# Shaping an antibody against a helical face of CPn_0711

The surface covered by the binder was a largely helical patch of CPn_0711, an uncharacterized protein from Chlamydia pneumoniae. It mixed hydrophobic side chains with histidines, glutamines and positively charged residues. All structures and binding outcomes described here came from computation, and none was measured.

Target sequence: MFNMENTAKEEKNSQPLLDLEQDMQDHDRAQELKASVQDKVHKLHALLREGSDKESFGQQQSLLAGYVALQKVLGRINRKMI

The binder was an antibody Fv, made of heavy chain (HC) and light chain (LC) variable domains.

Starting design: VH: QVQLQESGPGLVKPSETLSLTCTVSGFINVFYEYHWVRQAPGKGLEWLGVIKALSITHYNTPFTSRLTISVDTSKNQFSLKLSSVTAADTAVYYCARSNFRADYHWGQGTLVTVSS VL: EIVLTQSPDFQSVTPKEKVTITCRASQSVSSRLHWYQQKPDQSPKLLIKHISTLESGIPSRFSGSGSGTDFTLTINSLEAEDAATYYCQQDYGDTVTFGQGTKLEIK

Folding the sequences together gives this model.
């Protein structure tokens, strides 16, 4: 998982991601985060299908792409817990 | 415009798994929805399911126990697997792509016959 | 599940006449009702989306109307090339359904 020669450096360099990584190591919390992301994506699909003005539609698409990227990050962290 | 092409075996034995792939000429991305639809000979169109962003799937109720739709974005492909097939699963299978505003594009369709 | 019921199932029609095909939804589908034409051995072809928006390249003799649960496809002056099976489709919400189809033949 770590590079053994750099364990202390990894701790120092990971302040913001360390909190998310710690949350993902709790299986119950990880399931809540994944479910929350899936719910947000589902709601964004519904909004996009209703139609909006041009700027709102673009913002909703950007947000959708952001949540998809977040889910990929959550998946990578979860695999490290195995 | 995007083109979709179905591929897979045209003959499948009963009780086996029907496996099809749809290749998309454009890139698969989160702003589109990817569908499978079939049509038995002489019958109407039957929607099977869809795969969306985050591999979120929705299946037509009769197929929920037998159907899997998946995507491989690196190959620009999405796939259908339908397990435990019978002669009733003989049909032309279409893949399709939609956007959020109902712009649907269809593949040419491929006939799959379930027969021993 | 939203059921779409078309009427009639089959119609034999003289060229130049007006044809109407109806589609009734079991619950409101808002504006997400679309019409397809399918000829033998071809993929379905989108004619009209969102009730009444004619697709590019579709002749103006085709039109759509309706709201809520009751929808109509109209062909104002039938041409021989319009012999086909017609389907309504809804994609409101998470699932898609099609009507059972209406086959048009030319007398």
């Amino acid at each position: 998982m770590f590079n053994m020669e750099n364990t202390a450096k990894e701790e120092k360099n990971s302040q913001p991601l360390l909190d998310l990584e710690q949350d993902m190591q709790d299986h119950d919390r990880a399931q809540e985060l994944k479910a929350s992301v899936q719910d947000k994506v589902h709601k964004l699909h519904a909004l996009l299908r209703e139609g909006s003005d041009k700027e709102s539609f673009g913002q909703q698409q950007s947000l959708l792409a952001g949540y998809v990227a977040l889910q990929k990050v959550l998946g990578r962290i979860n695999r490290k817990m195995i | 415009q995007v083109q979709l092409q179905e591929s897979g075996p045209g003959l499948v034995k009963p009780s086996e798994t029907l496996s099809l792939t749809c290749t998309v000429s454009g890139f698969i991305n989160v702003f589109y929805e990817y569908h499978w639809v079939r049509q038995a000979p002489g019958k109407g169109l039957e929607w099977l399911g869809v795969i969306k962003a985050l591999s979120i799937t929705h299946y037509n109720t009769p197929f929920t126990s037998r159907l899997t739709i998946s995507v491989d974005t690196s190959k620009n492909q999405f796939s259908l697997k339908l397990s435990s097939v019978t002669a009733a699963d003989t049909a032309v299978y279409y893949c399709a792509r939609s956007n959020f505003r109902a712009d649907y594009h269809w593949g040419q369709g491929t006939l799959v016959t379930v027969s021993s | 599940e939203i059921v779409l019921t078309q009427s009639p199932d089959f119609q034999s029609v003289t060229p130049k006449e007006k044809v109407t095909i109806t589609c009734r939804a079991s619950q409101s589908v808002s504006s997400r009702l679309h019409w397809y034409q399918q000829k033998p051995d071809q993929s379905p072809k989108l004619l009209i989306k969102h009730i009444s928006t004619l697709e590019s390249g579709i002749p103006s003799r085709f039109s759509g109307s309706g709201s809520g649960t009751d929808f109509t496809l109209t062909i104002n002056s039938l041409e021989a090339e319009d012999a086909a099976t017609y389907y309504c489709q809804q994609d409101y919400g998470d699932t898609v359904t099609f009507g059972q189809g209406t086959k048009l033949e030319i007398k």

Residues are numbered sequentially along each chain, not by an antibody convention. Each variant was made from the best design so far, the incumbent, and compared with it. The starting design could not be placed reliably on the target.

## The third light-chain loop

LC Asp94→Glu left predicted binding as poor as before. The substitution kept the negative charge and lengthened the side chain by one carbon. Neither design had a dependable binding geometry, so there were no contacts to compare.

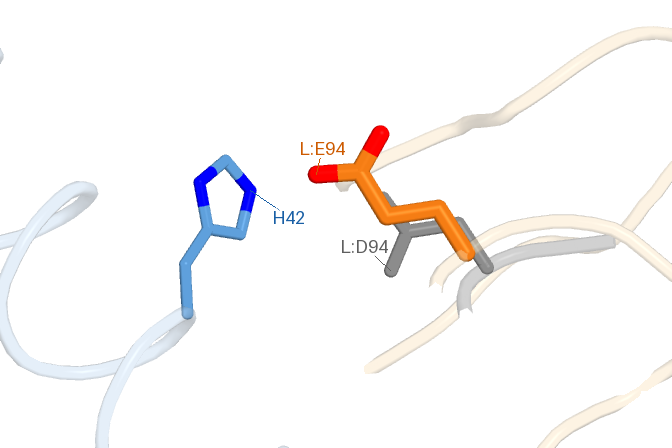
LC Asp94→Glu beside target His42, with the old side chain gray, the new one orange and the target blue. Dashes in these pictures mark polar contacts in a single prediction; the text goes by what most predictions agree on, which may be fewer bonds.

LC Asp91→Tyr gave an equally poor predicted binder. Exchanging an acid for an aromatic ring left the placement unresolved, and the starting design remained the incumbent. A tie between such poor designs said little about what the position needed.

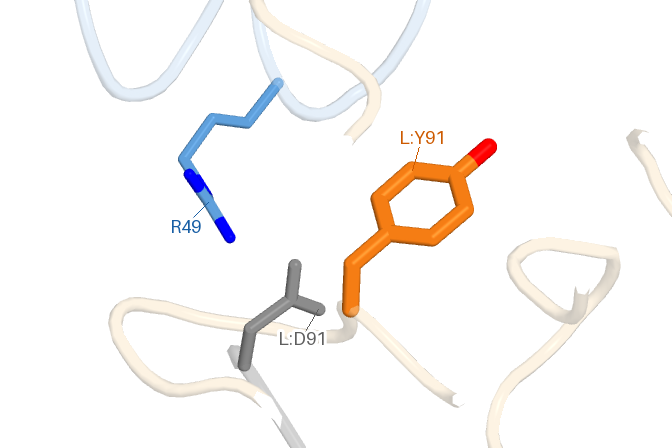
LC Asp91→Tyr with target Arg49.

## The heavy-chain loops against the helices

With HC Ala53→Ser, predicted binding was stronger, and the variant became the incumbent. The antibody now adopted a defined pose, in which this CDR-H2 serine hydrogen-bonded to target His45. Serine adds a hydroxyl with little extra bulk, which may have helped locate the loop against the histidine.

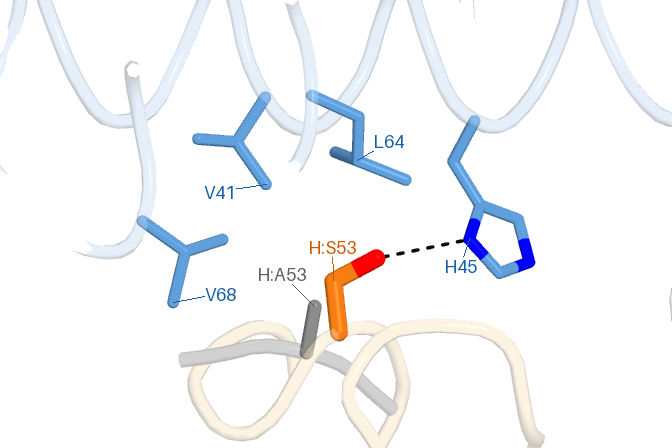
HC Ala53→Ser with target Val41, His45, Leu64 and Val68.

HC Phe100→Val, in CDR-H3, left predicted binding about the same and was not kept. Valine lay against the same target residues as the ring had: His45, Leu48, Arg49 and Phe57. Elsewhere, HC Val30 gained contact with target Ala65, while LC Arg32 lost a hydrogen bond to the backbone of target Arg49. A smaller hydrophobic side chain apparently served this patch adequately.

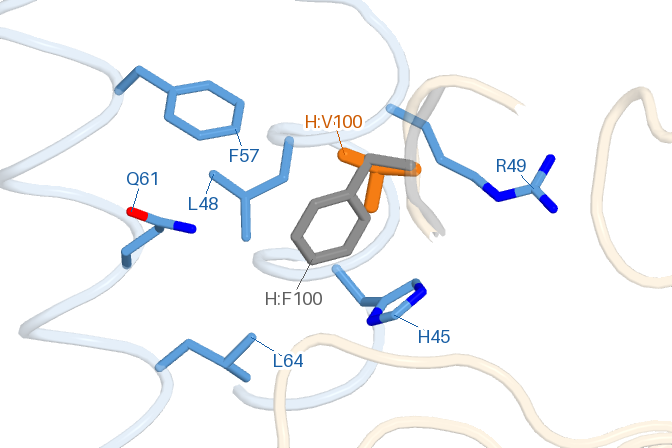
HC Phe100→Val with target His45, Leu48, Arg49 and Phe57.

HC Phe31→Ser was predicted to destabilize the complex. In the incumbent, this CDR-H1 ring rested on target Gln61 and Leu64; with serine, the antibody's placement became uncertain. A small polar group probably could not replace the broad nonpolar surface that had covered the leucine.

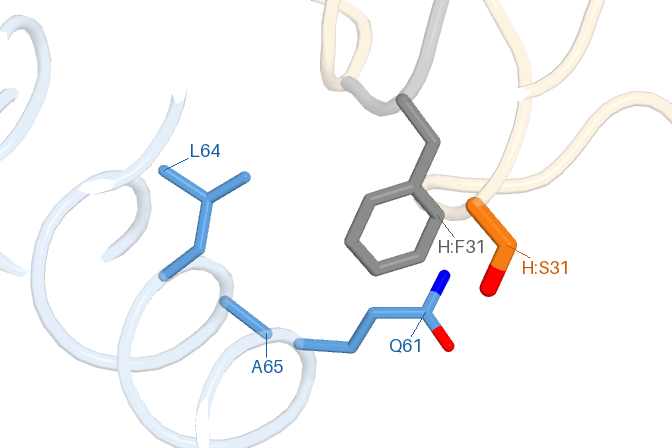
HC Phe31→Ser with target Gln61, Leu64 and Ala65.

HC Val30→Tyr made a poorer predicted binder. Valine had nestled against target Leu64 and Val68, whereas the tyrosine variant had no reliable pose. The larger ring and its hydroxyl may have fitted badly where a compact hydrophobic group had met the helix.

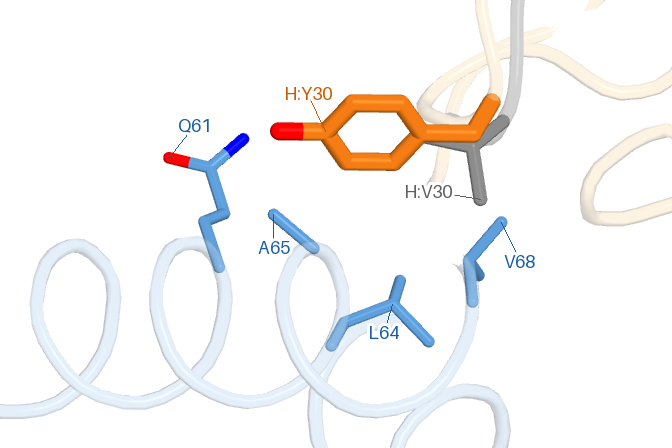
HC Val30→Tyr with target Gln61, Leu64, Ala65 and Val68.

Predicted binding was far weaker with HC Ser53→Tyr. The serine's hydrogen bond to target His45 gave way to an ill-defined complex. Tyrosine also carries a hydroxyl, but holds it much farther from the backbone on a bulky ring, which probably did not fit here.

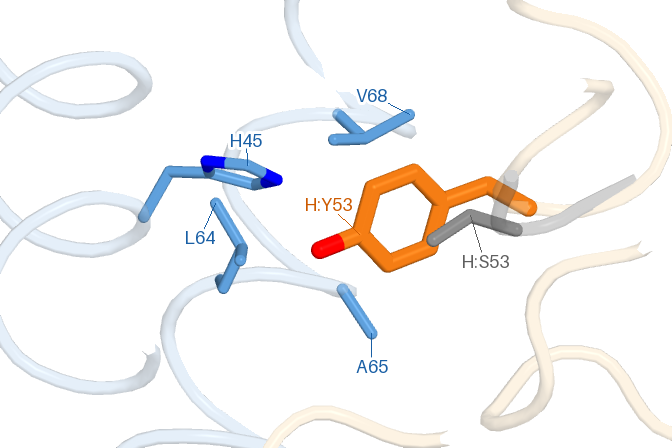
HC Ser53→Tyr with target His45, Leu64, Ala65 and Val68, the old binder superimposed on the new pose.

## Around target His42, His45 and Arg49

LC Asp94→Ser was predicted to destabilize the complex greatly. Aspartate had hydrogen-bonded to target His42, and the serine variant could not be placed with confidence. Being shorter and uncharged, serine may have been an inadequate partner for the histidine. The earlier glutamate tie, obtained before there was a defined pose, did not establish whether any acid would do.

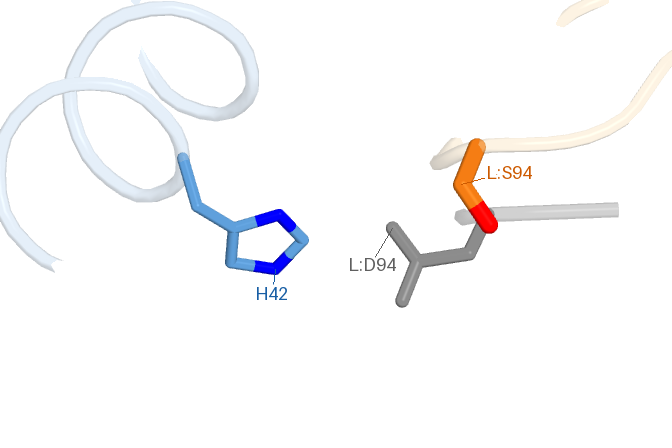
LC Asp94→Ser with target His42.

HC Glu33→Tyr weakened predicted binding. This CDR-H1 glutamate had lain against target His45, hydrogen-bonded to it, and formed a salt bridge with target Arg49. Tyrosine cannot supply that negative charge, a plausible reason why the variant found no settled position.

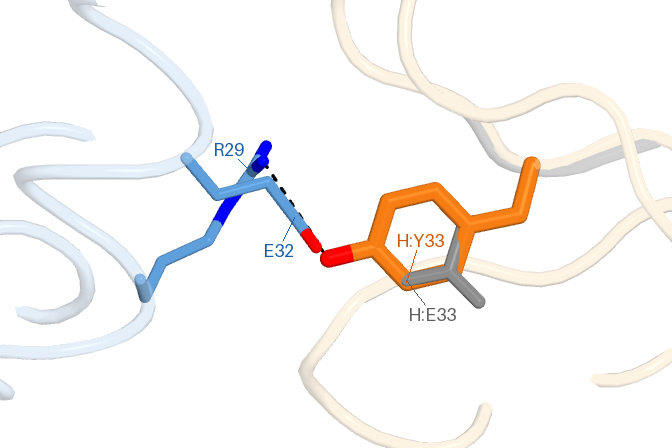
HC Glu33→Tyr with target Arg29 and Glu32, the old binder superimposed on the new pose.

The LC Tyr92→Ser variant was a poorer predicted binder. The CDR-L3 tyrosine had only grazed target Arg49, yet without it the pose became unreliable. So slight a contact did not explain the result.

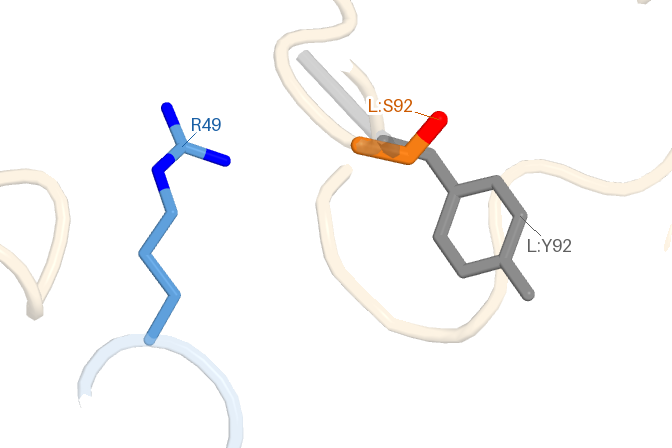
LC Tyr92→Ser with target Arg49.

With HC Phe100→Pro, predicted binding was weaker. Phenylalanine's packing against target His45, Leu48, Arg49 and Phe57 had no dependable counterpart in the variant. Because valine had been tolerated, loss of the aromatic ring was an unlikely sole cause. Proline restricts the backbone and lacks an amide hydrogen, so it may have distorted CDR-H3. The incumbent still carried only HC Ala53→Ser.

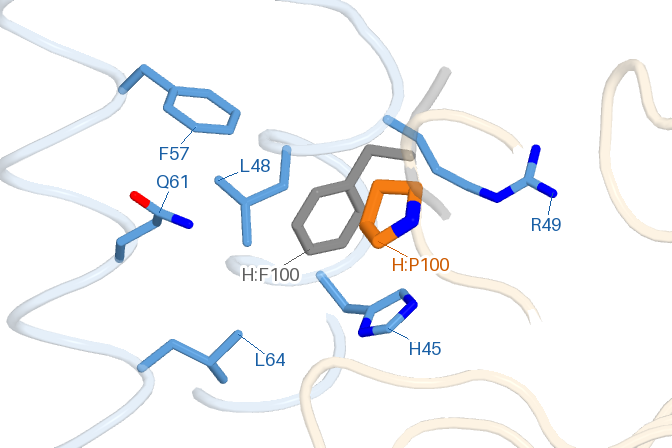
HC Phe100→Pro with target His45, Leu48, Arg49 and Phe57.

## CDR-H2 and CDR-L1

HC Lys52→Leu gave a far better predicted binder and was carried forward. Lysine had contacted target His45 while bringing a positive charge close to target Arg49. Leucine kept the histidine contact without the charge, so relief of repulsion was the likely benefit. Meanwhile, LC Arg32 exchanged its hydrogen bond to the backbone of target Arg49 for packing against that residue.

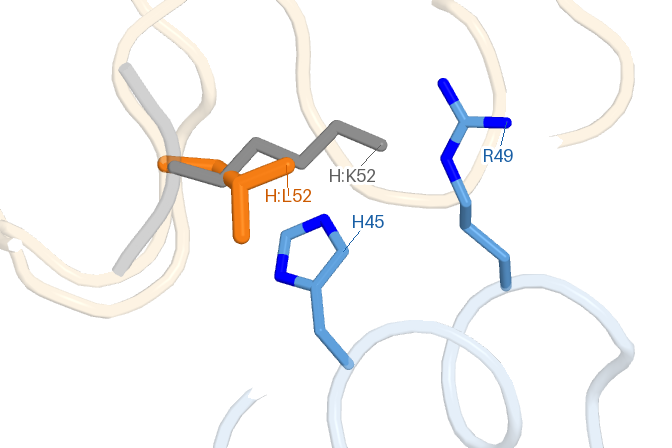
HC Lys52→Leu with target His45 and Arg49.

The reversion HC Ser53→Ala probably weakened predicted binding, and serine stayed. Alanine could not reproduce the side-chain hydrogen bond to target His45 and made no consistent target contact, and the antibody sat differently. This agreed, tentatively, with a role for serine in positioning the loop.

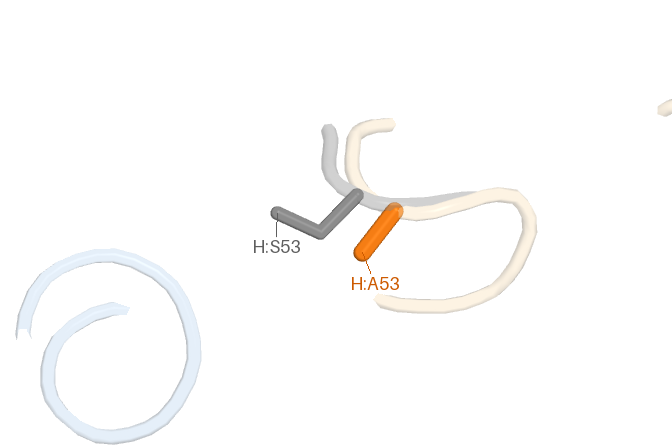
HC Ser53→Ala, the old binder superimposed on the new pose, with no target residue near enough to draw.

HC Ser55→Val made little difference to predicted binding and was not adopted. A hydrogen bond to target Gln71 was replaced by packing against target Val68 and Gln71. HC Val30 also gained contact with target Ala65, while HC Phe100 lost contact with target Phe57. The gains and losses seemed to cancel.

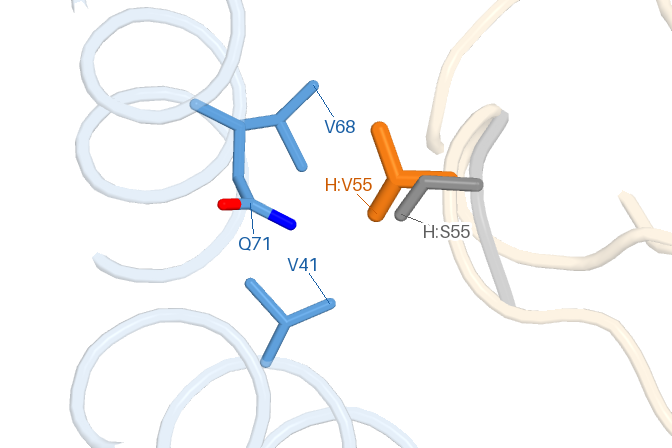
HC Ser55→Val with target Val41, Val68 and Gln71.

LC Arg32→Tyr produced a far poorer predicted binder. The CDR-L1 arginine had leaned against target Arg49 despite their like charges, and the tyrosine variant had no trustworthy placement. Removing a positive charge near this same target residue had appeared helpful at HC position 52. Here, arginine's flexible reach and contacts may have outweighed the repulsion, or the rigid ring may simply not have fitted.

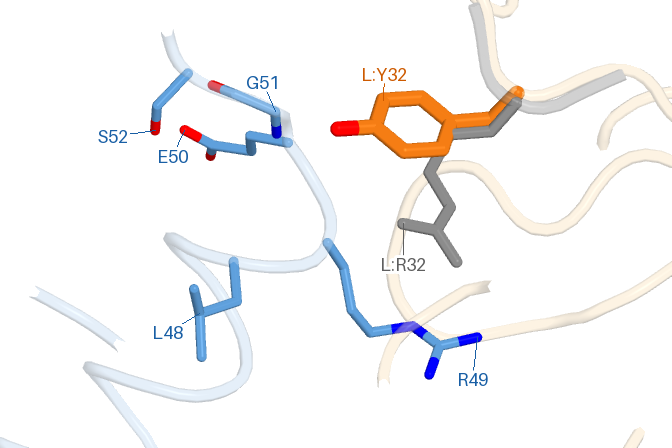
LC Arg32→Tyr with target Leu48, Arg49, Glu50, Gly51 and Ser52, the old binder superimposed on the new pose.

HC Leu52→His was predicted to stabilize the complex slightly, making this variant the incumbent. Like leucine, histidine lay against target His45, and as a mostly neutral residue it presumably also avoided lysine's repulsion. LC Arg32 regained its hydrogen bond to the backbone of target Arg49, but HC Val30 lost contact with target Leu64, and HC Ser53 lost its hydrogen bond to target His45. These mixed changes did not clearly explain the small gain, though they suggested that the serine's bond was dispensable in this setting.

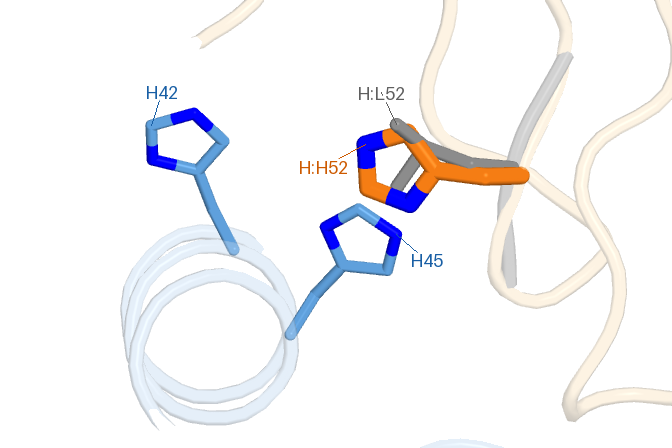
HC Leu52→His with target His42 and His45.

## The interface as a whole

The best design overall carried HC Lys52→His + HC Ala53→Ser. Its predicted binding was far stronger than that of the starting design, and its interface was modelled with moderate confidence.

Final design: VH: QVQLQESGPGLVKPSETLSLTCTVSGFINVFYEYHWVRQAPGKGLEWLGVIHSLSITHYNTPFTSRLTISVDTSKNQFSLKLSSVTAADTAVYYCARSNFRADYHWGQGTLVTVSS VL: EIVLTQSPDFQSVTPKEKVTITCRASQSVSSRLHWYQQKPDQSPKLLIKHISTLESGIPSRFSGSGSGTDFTLTINSLEAEDAATYYCQQDYGDTVTFGQGTKLEIK

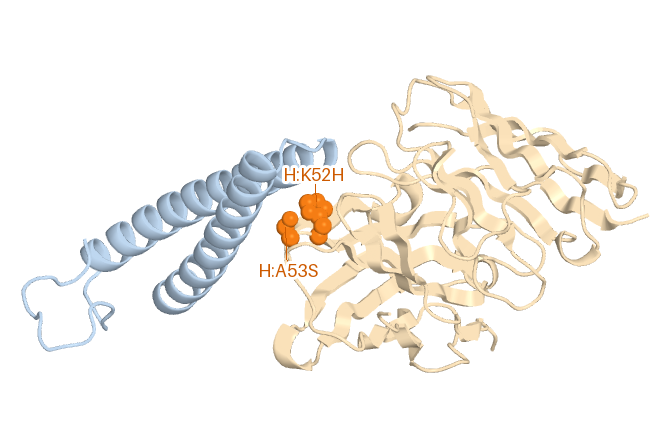
The whole final complex, with the target pale blue, the binder pale orange and the side chains from HC Lys52→His + HC Ala53→Ser as orange spheres.

The predictions favored a binder organized around target His45 and Arg49. The acids HC Glu33 and LC Asp91 formed salt bridges with the arginine, and LC Gly93 added a backbone hydrogen bond. At HC position 52, histidine or leucine covered target His45 and was much preferred to positively charged lysine. HC position 53 did best with a small polar serine, and LC position 94 favored aspartate over serine opposite target His42.

Around this polar core, the predictions favored hydrophobic side chains of suitable size: compact HC Val30 against target Val68, aromatic HC Phe31 against target Gln61 and Leu64, and phenylalanine or valine at HC position 100. HC Leu54 also touched target Val68, and HC Ile56 met target Gln38 and Val41, though neither was varied. HC position 55 accepted either serine or valine beside target Gln71.

The changes to avoid, by these predictions, were tyrosine at HC positions 30, 33 and 53, proline at HC position 100, and serine in place of HC Phe31, LC Tyr92 or LC Asp94. They also favored keeping LC Arg32 over tyrosine, even with the like charge of target Arg49 close by.